The target is arsenate reductase: MEIWINPACSKCRSAVSLLDAEGADYTVRRYLEDVPSPEEIRAVLDRLGLEPWDITRTQEAVAKELGLKEWPRDAGSRERWITALSEHPKLIQRPIITAEDGTAVVARSEEAVRDALGRGA

The starting binder is a nanobody, numbered sequentially along its chain: EVQLVESGGGVVQPGGSLRLSCAASGFTSYLNRVYWYRQAAGIERELIARIIGYHNIDYVDSVKGRFTISRDNSENTMYLQMNSLRAEDTGLYYCAKEELGLDWRIEEIWGQGTLVTVSS

In silico complex, binder last:
Amino acid sequence: MEIWINPACSKCRSAVSLLDAEGADYTVRRYLEDVPSPEEIRAVLDRLGLEPWDITRTQEAVAKELGLKEWPRDAGSRERWITALSEHPKLIQRPIITAEDGTAVVARSEEAVRDALGRGA
Amino acid sequence: EVQLVESGGGVVQPGGSLRLSCAASGFTSYLNRVYWYRQAAGIERELIARIIGYHNIDYVDSVKGRFTISRDNSENTMYLQMNSLRAEDTGLYYCAKEELGLDWRIEEIWGQGTLVTVSS
Repeated sequence: MEIWINPACSKCRSAVSLLDAEGADYTVRRYLEDVPSPEEIRAVLDRLGLEPWDITRTQEAVAKELGLKEWPRDAGSRERWITALSEHPKLIQRPIITAEDGTAVVARSEEAVRDALGRGA
Repeated sequence: EVQLVESGGGVVQPGGSLRLSCAASGFTSYLNRVYWYRQAAGIERELIARIIGYHNIDYVDSVKGRFTISRDNSENTMYLQMNSLRAEDTGLYYCAKEELGLDWRIEEIWGQGTLVTVSS
């Protein structure tokens, strides 16, 4: 089990606290310091079953500077969105938990964290 | 309103083939979290095939090698190709998908089912 976190994010701290309380064995990726490559972002999106625009924090200043709300959300634009997430990792929604079965969730609720814990049992 | 509608069910002899379709209508995300279930009489509905993303495709052992799940996002349709059908494959077949809902919760959408009967 791996978790992508920003330690300054309250949802990340809540997710880690729940994982610790449940005695989970997990590794931490500080994705703002250890920035994911486009390949790693493709892999995480595939495990999530989501598209890059689904996990983009469009309220960030850089999202507005890039004009992301005007970008197409289609197969032809997919790599452009992935590149933007890798170049501007603040755009990536967090935390993301990759579960033991190899699938992933955006773990912004207790329910989502518990769902990830139940995968691979 | 998002709706799923199955089609392609029918009566077929053992060893035959059927192709089920599941059309999504309404405003919906891509078909990136999609499932086929079946329900035989007197039995709980079982997951038989799923696609998550582009490369995570899984089958229950009883259909592996005989059934193929696929999708076409340009037509908002998913498919189940069923080959080498057996009497035990008889049942009501449901498609399902998951949408990303409010507060990052996964919400399930179900079709009404299409009947497959395998009999000699």

All structures and binding outcomes here come from prediction, and none has been measured.

## Mutant 1: G53D/Y54H

In CDR2, G53 grazes target D46 and G49, while Y54 hydrogen-bonds to target D46 and E51 and rests against R78. With G53D/Y54H, the binder likely ranks below the start, which remains the working design. No reliable pose emerges. Aspartate may be repelled by target D46, and histidine may not replace the tyrosine's contacts.

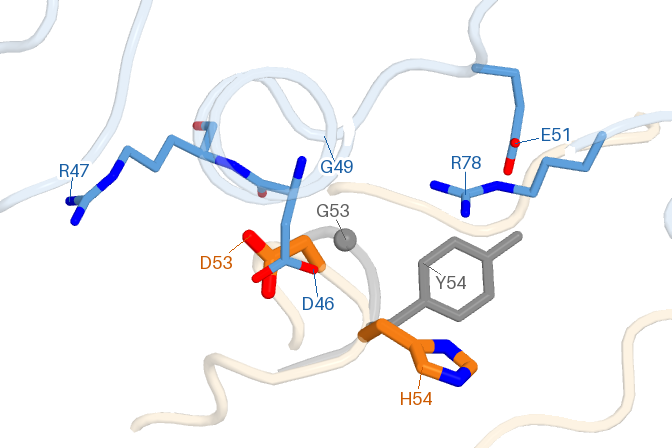
G53D/Y54H laid onto the earlier pose near target D46, E51 and R78, with old side chains gray, new ones orange and target residues blue. Only one of the repeated predictions is pictured each time, with dashes for its possible hydrogen bonds; only those that persist from model to model count as bonds in the text.

## Mutant 2: N32R/R105Y

N32 in CDR1 lies against target G49, and R105 in CDR3 forms a salt bridge with target E111. Carrying N32R/R105Y, the binder is impaired in predicted binding. Its placement is uncertain, but arginine may be too long for the close approach to that target loop.

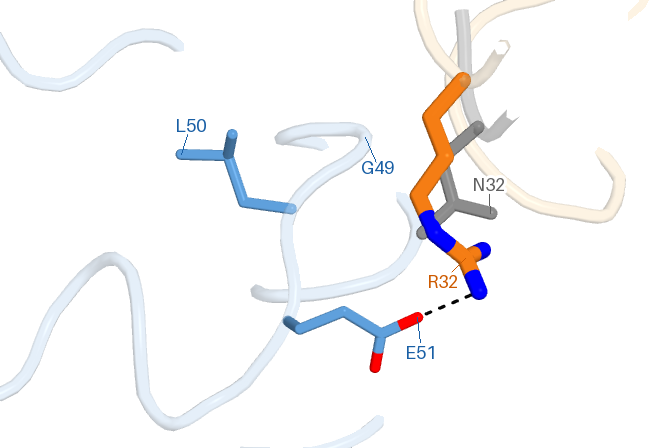
N32R beside target G49, L50 and E51.

## Mutant 3: Y30D/N56R

Y30 in CDR1 brushes target E51, and N56 in CDR2 just reaches target D46 and R47. These replacements are predicted to destabilize the complex. There is no dependable model to inspect, though an arginine near target R47 could bring repulsion or crowding.

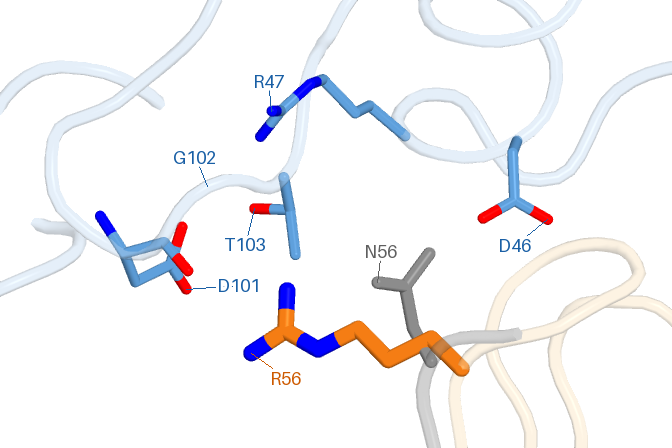
N56R laid onto the earlier pose near target D46, R47 and G102.

## Mutant 4: I52L/Y54R

I52 in CDR2 skims target D46 through G49 and T103, while Y54 engages target D46, E51 and R78. Against the working design, this mutant is expected to bind more weakly. It finds no convincing pose, perhaps because an aromatic contact with target R78 becomes a meeting of positive charges.

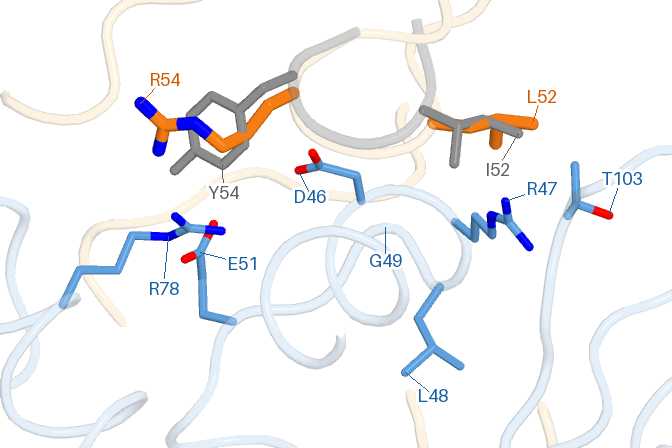
I52L/Y54R among target D46, E51, R78 and T103.

## Mutant 5: N32K/N56K

Lysines replace N32, which sits against target G49, and N56, at the edge of target D46 and R47. The mutant likely ranks below the working design. Its binding geometry is unresolved, but as with the earlier arginines, long cations may fit these sites poorly.

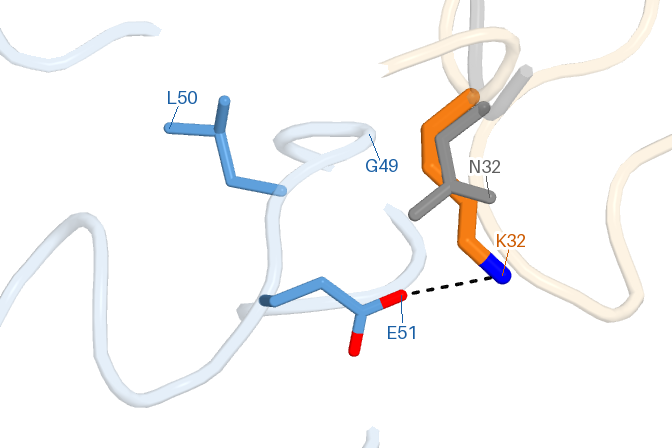
N32K beside target G49, L50 and E51.

## Mutant 6: N32Q/R50H

N32 contacts target G49, and R50 in CDR2 lightly touches target D101 and T103. With glutamine and histidine in their places, computed binding is impaired. No clear pose results. The longer amide may fit badly, or histidine may lack the reach and charge to attract target D101.

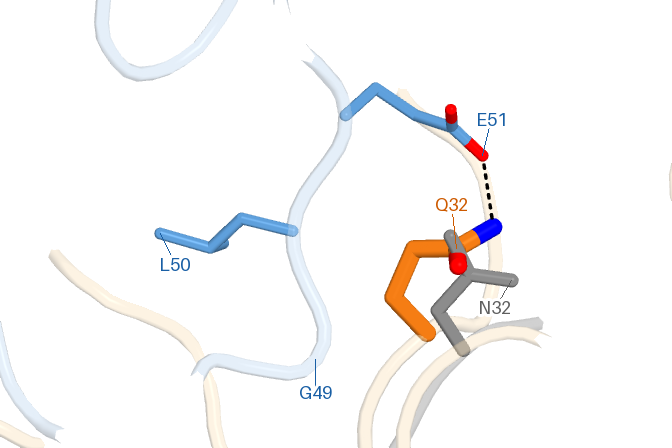
N32Q next to target G49, L50 and E51.

## Mutant 7: Y30D/G53A

Both old residues make only glancing contact, Y30 with target E51 and G53 with target D46 and G49. The pair is predicted to stabilize the complex greatly, and this becomes the working design.

A53 now rests on target D46, I52 settles against target T103, and N56 hydrogen-bonds to the backbone of target G102, although Y54 loses its bonds to target D46 and E51. Alanine plausibly fills a small gap and stiffens CDR2. D30 sits near the like charge of target E51, so its contacts suggest no benefit, but neither replacement is tested alone.

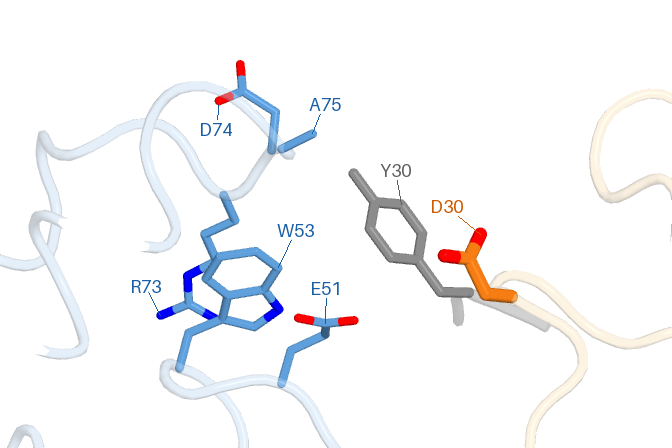
Y30D with target E51, W53 and R73.

## Mutant 8: Y35F/W104Y

Y35 in CDR1 grazes target R119, and W104 in CDR3 nestles against target Q93, V106 and R108. With Y35F/W104Y, the binder likely ranks far below the working design. It cannot be placed reliably. Tyrosine may cover too little of the tryptophan's patch, and the lost Y35 hydroxyl could also matter.

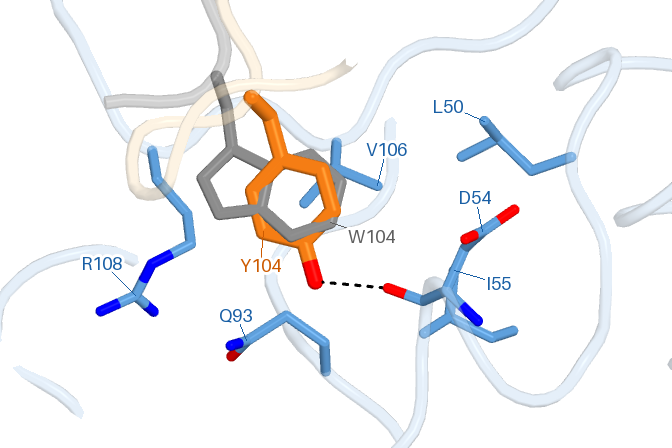
W104Y at target Q93, V106 and R108.

## Mutant 9: R33G/R105G

R33 in CDR1 hydrogen-bonds to the backbone of target L48 and A104, while R105 pairs with target E111. Carrying two glycines instead, the binder is severely impaired in predicted binding. It adopts a different pose, where G33 has no stable contact and G105 brushes target S14. Losing both arginines probably removes anchors that set the orientation.

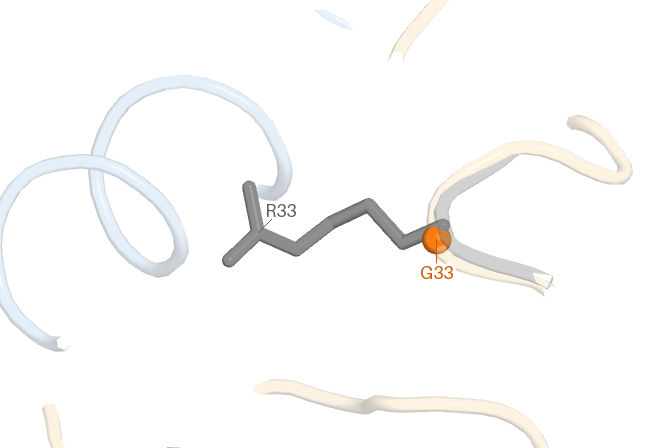
R33G, with the old binder laid onto the new pose and no target residue close enough to draw.

## Mutant 10: N32L/W104F

In the working design, N32 hydrogen-bonds to the backbone of target G49, and W104 covers target Q93, V106 and R108. These replacements are expected to destabilize the complex strongly. No trustworthy pose remains. Likely reasons are that leucine's side chain cannot hydrogen-bond and phenylalanine offers less surface.

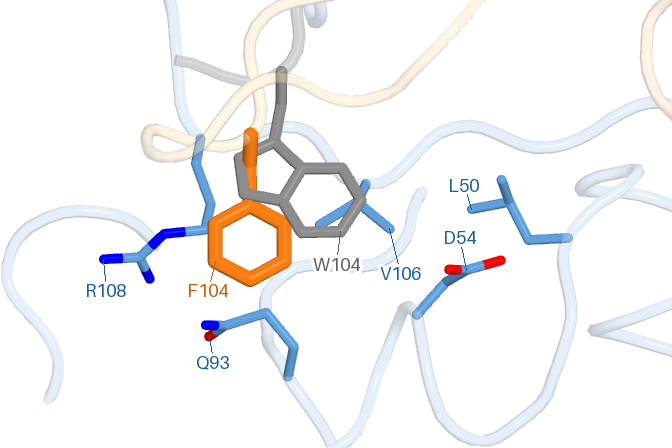
W104F at target Q93, V106 and R108.

## Mutant 11: L100I/R105H

In CDR3, L100 leans on target L50 and R105 makes its salt bridge to target E111. This mutant is predicted to bind tighter than the working design and takes its place. I100 only skims target L50, and H105 only skims target S109 and E111. These lighter contacts do not explain the gain, though the salt bridge appears dispensable.

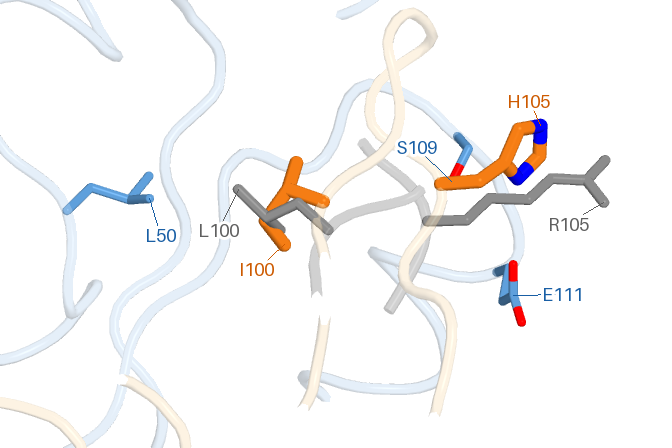
L100I/R105H with target L50, S109 and E111.

## Mutant 12: N32S/A53R

N32 bonds to the backbone of target G49, and A53 fits against target D46. With N32S/A53R, the binder likely ranks far below the working design. The pose is undetermined. Serine may fall short of the backbone, and arginine may be too bulky despite the acid nearby.

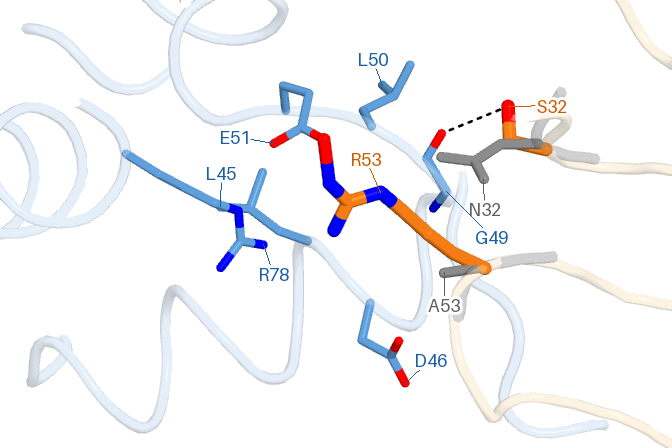
N32S/A53R near target D46, G49 and R78.

## Mutant 13: A53G/W104F

A53, against target D46, returns to glycine, while W104, on target Q93, V106 and R108, becomes phenylalanine. Modelled binding is heavily impaired. F104 keeps those partners and adds target L50, but G53 hardly reaches target D46, and N56 loses its bond to target G102. A looser CDR2, a smaller ring or both could be responsible.

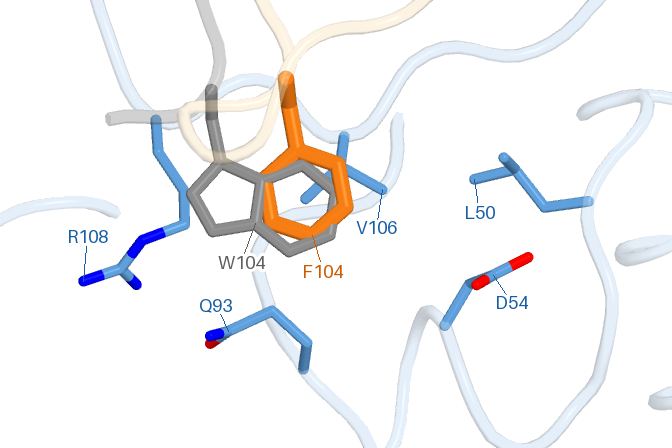
W104F among target L50, Q93, V106 and R108.

## Mutant 14: I100L/I106W

In CDR3, I100 grazes target L50, and I106 lies against target V105, A112 and D115. The replacements are predicted to stabilize the complex, and both join the working design.

The restored L100 still only grazes target L50, but W106 now presses against it. The D103 backbone also gains a hydrogen bond to target S109, and H105 closes in on target E111. The indole probably covers the hydrophobic leucine and helps CDR3 settle, although the reversion may contribute.

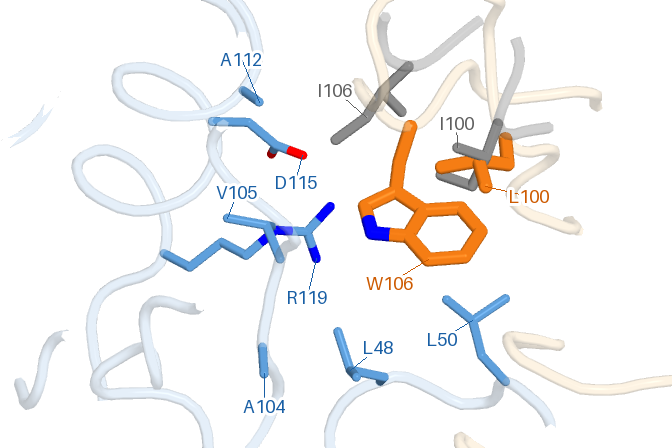
I100L/I106W with target L50, V105, A112 and D115.

## Mutant 15: R50G/I52S

R50 now forms a salt bridge with target D101 and bonds to its backbone, while I52 rests on target R47 and T103. Against the working design, this mutant is expected to bind far more weakly. No credible pose is found, probably because CDR2 loses a charge pair and a nonpolar contact together.

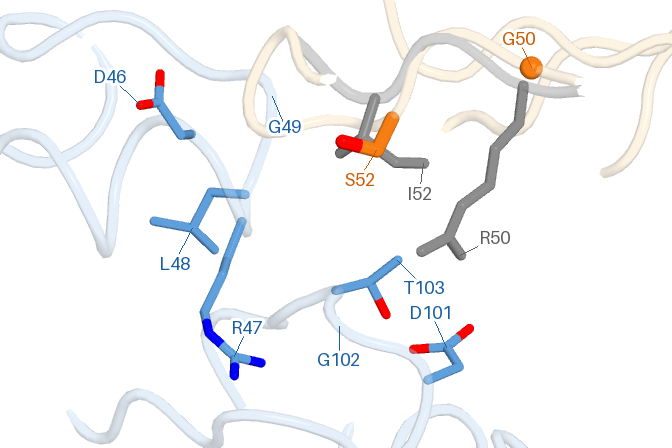
R50G/I52S laid onto the earlier pose near target R47, D101 and T103.

## Mutant 16: R33K/H105F

R33 bridges the backbones of target L48 and A104, and H105 contacts target E111 and A112. With R33K/H105F, the binder likely ranks far below the working design.

K33 touches target G49 but makes neither backbone bond, and it stays near the positive target R119. F105 meets target E111 and D115, and Y54 gains contacts with target E51 and R78. Charge alone seems not to replace arginine's branched hydrogen-bond donors, and phenylalanine may also be ill suited between two acids.

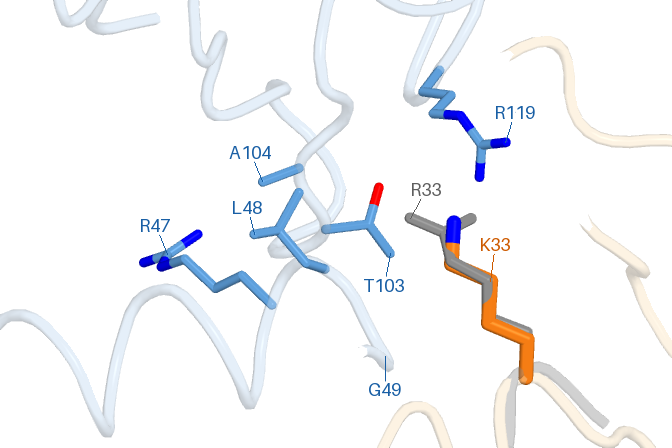
R33K among target L48, G49, A104 and R119.

## Mutant 17: A53N/D103Q

A53 sits on target D46, while D103 in CDR3 bonds through its backbone to target S109, near the like-charged E111. Carrying A53N/D103Q, the binder is impaired in predicted binding.

Yet N53 adds hydrogen bonds to target L45 and D46, H55 gains contact with target D46, and Q103 keeps the backbone bond without the repulsion. The contacts do not explain the loss, though stripping water from asparagine could cost more than its bonds repay.

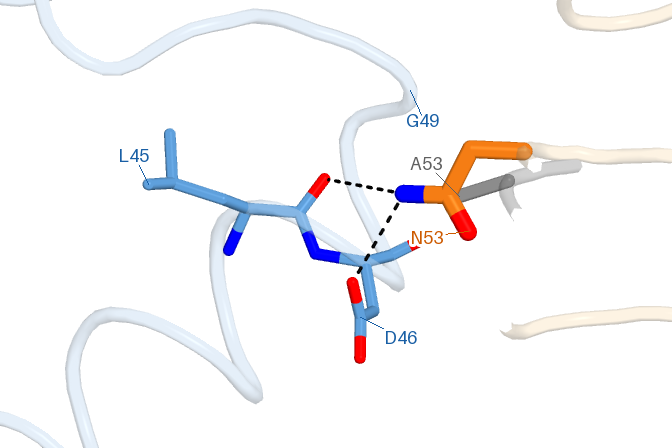
A53N beside target L45, D46 and G49.

## Mutant 18: R33L/H55R

R33 holds the backbone of target L48 and A104, and H55 in CDR2 brushes target D46. This pair is predicted to destabilize the complex greatly. The binder has no well-defined pose. Leucine cannot supply the arginine's hydrogen bonds, a plausible cause, although H55R may share the blame.

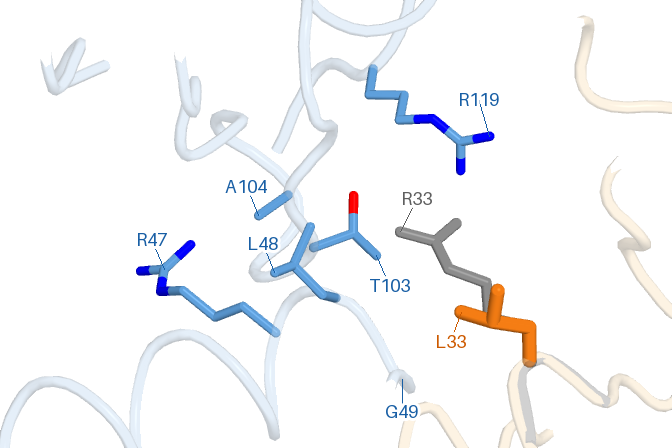
R33L laid onto the earlier pose near target L48, A104 and R119.

## What the predictions favor

The best design is mutant 14, which carries Y30D/G53A/R105H/I106W and is predicted to bind far better than the start: EVQLVESGGGVVQPGGSLRLSCAASGFTSDLNRVYWYRQAAGIERELIARIIAYHNIDYVDSVKGRFTISRDNSENTMYLQMNSLRAEDTGLYYCAKEELGLDWHWEEIWGQGTLVTVSS

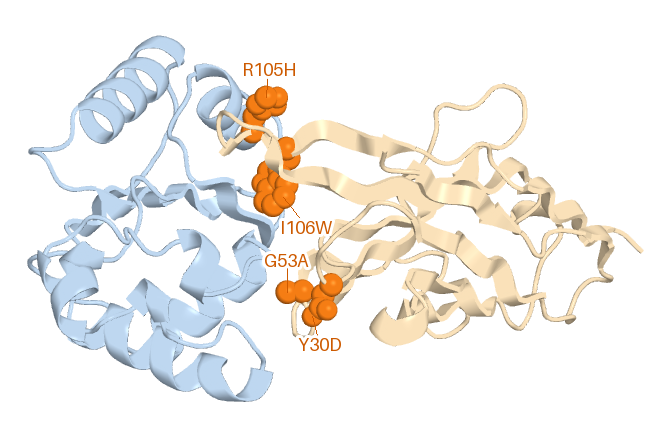
The whole final complex, with the target pale blue, the binder pale orange and side chains that differ from the start as orange spheres.

Replacements always come in pairs here, so preferences at single positions are inferences. In CDR1, the predictions favor side chains that hydrogen-bond to the target's backbone: N32 to G49, and R33 to L48 and A104. In CDR2, they favor R50 paired with target D101, nonpolar I52 on target R47 and T103, small A53 against target D46, and N56 bonding to the backbone of target D46 and G102.

In CDR3, they favor large aromatics, with W104 on target Q93, V106 and R108 and W106 on target L50. H105 serves beside target E111 without a salt bridge, and E98 pairs with target R119.

The predictions argue against replacing binder N32 or R33, shrinking W104, stripping R50 and I52, going larger than alanine at 53, or putting long cations at 56. Even near this target's acidic residues, they favor close fit and backbone hydrogen bonds over added positive charge.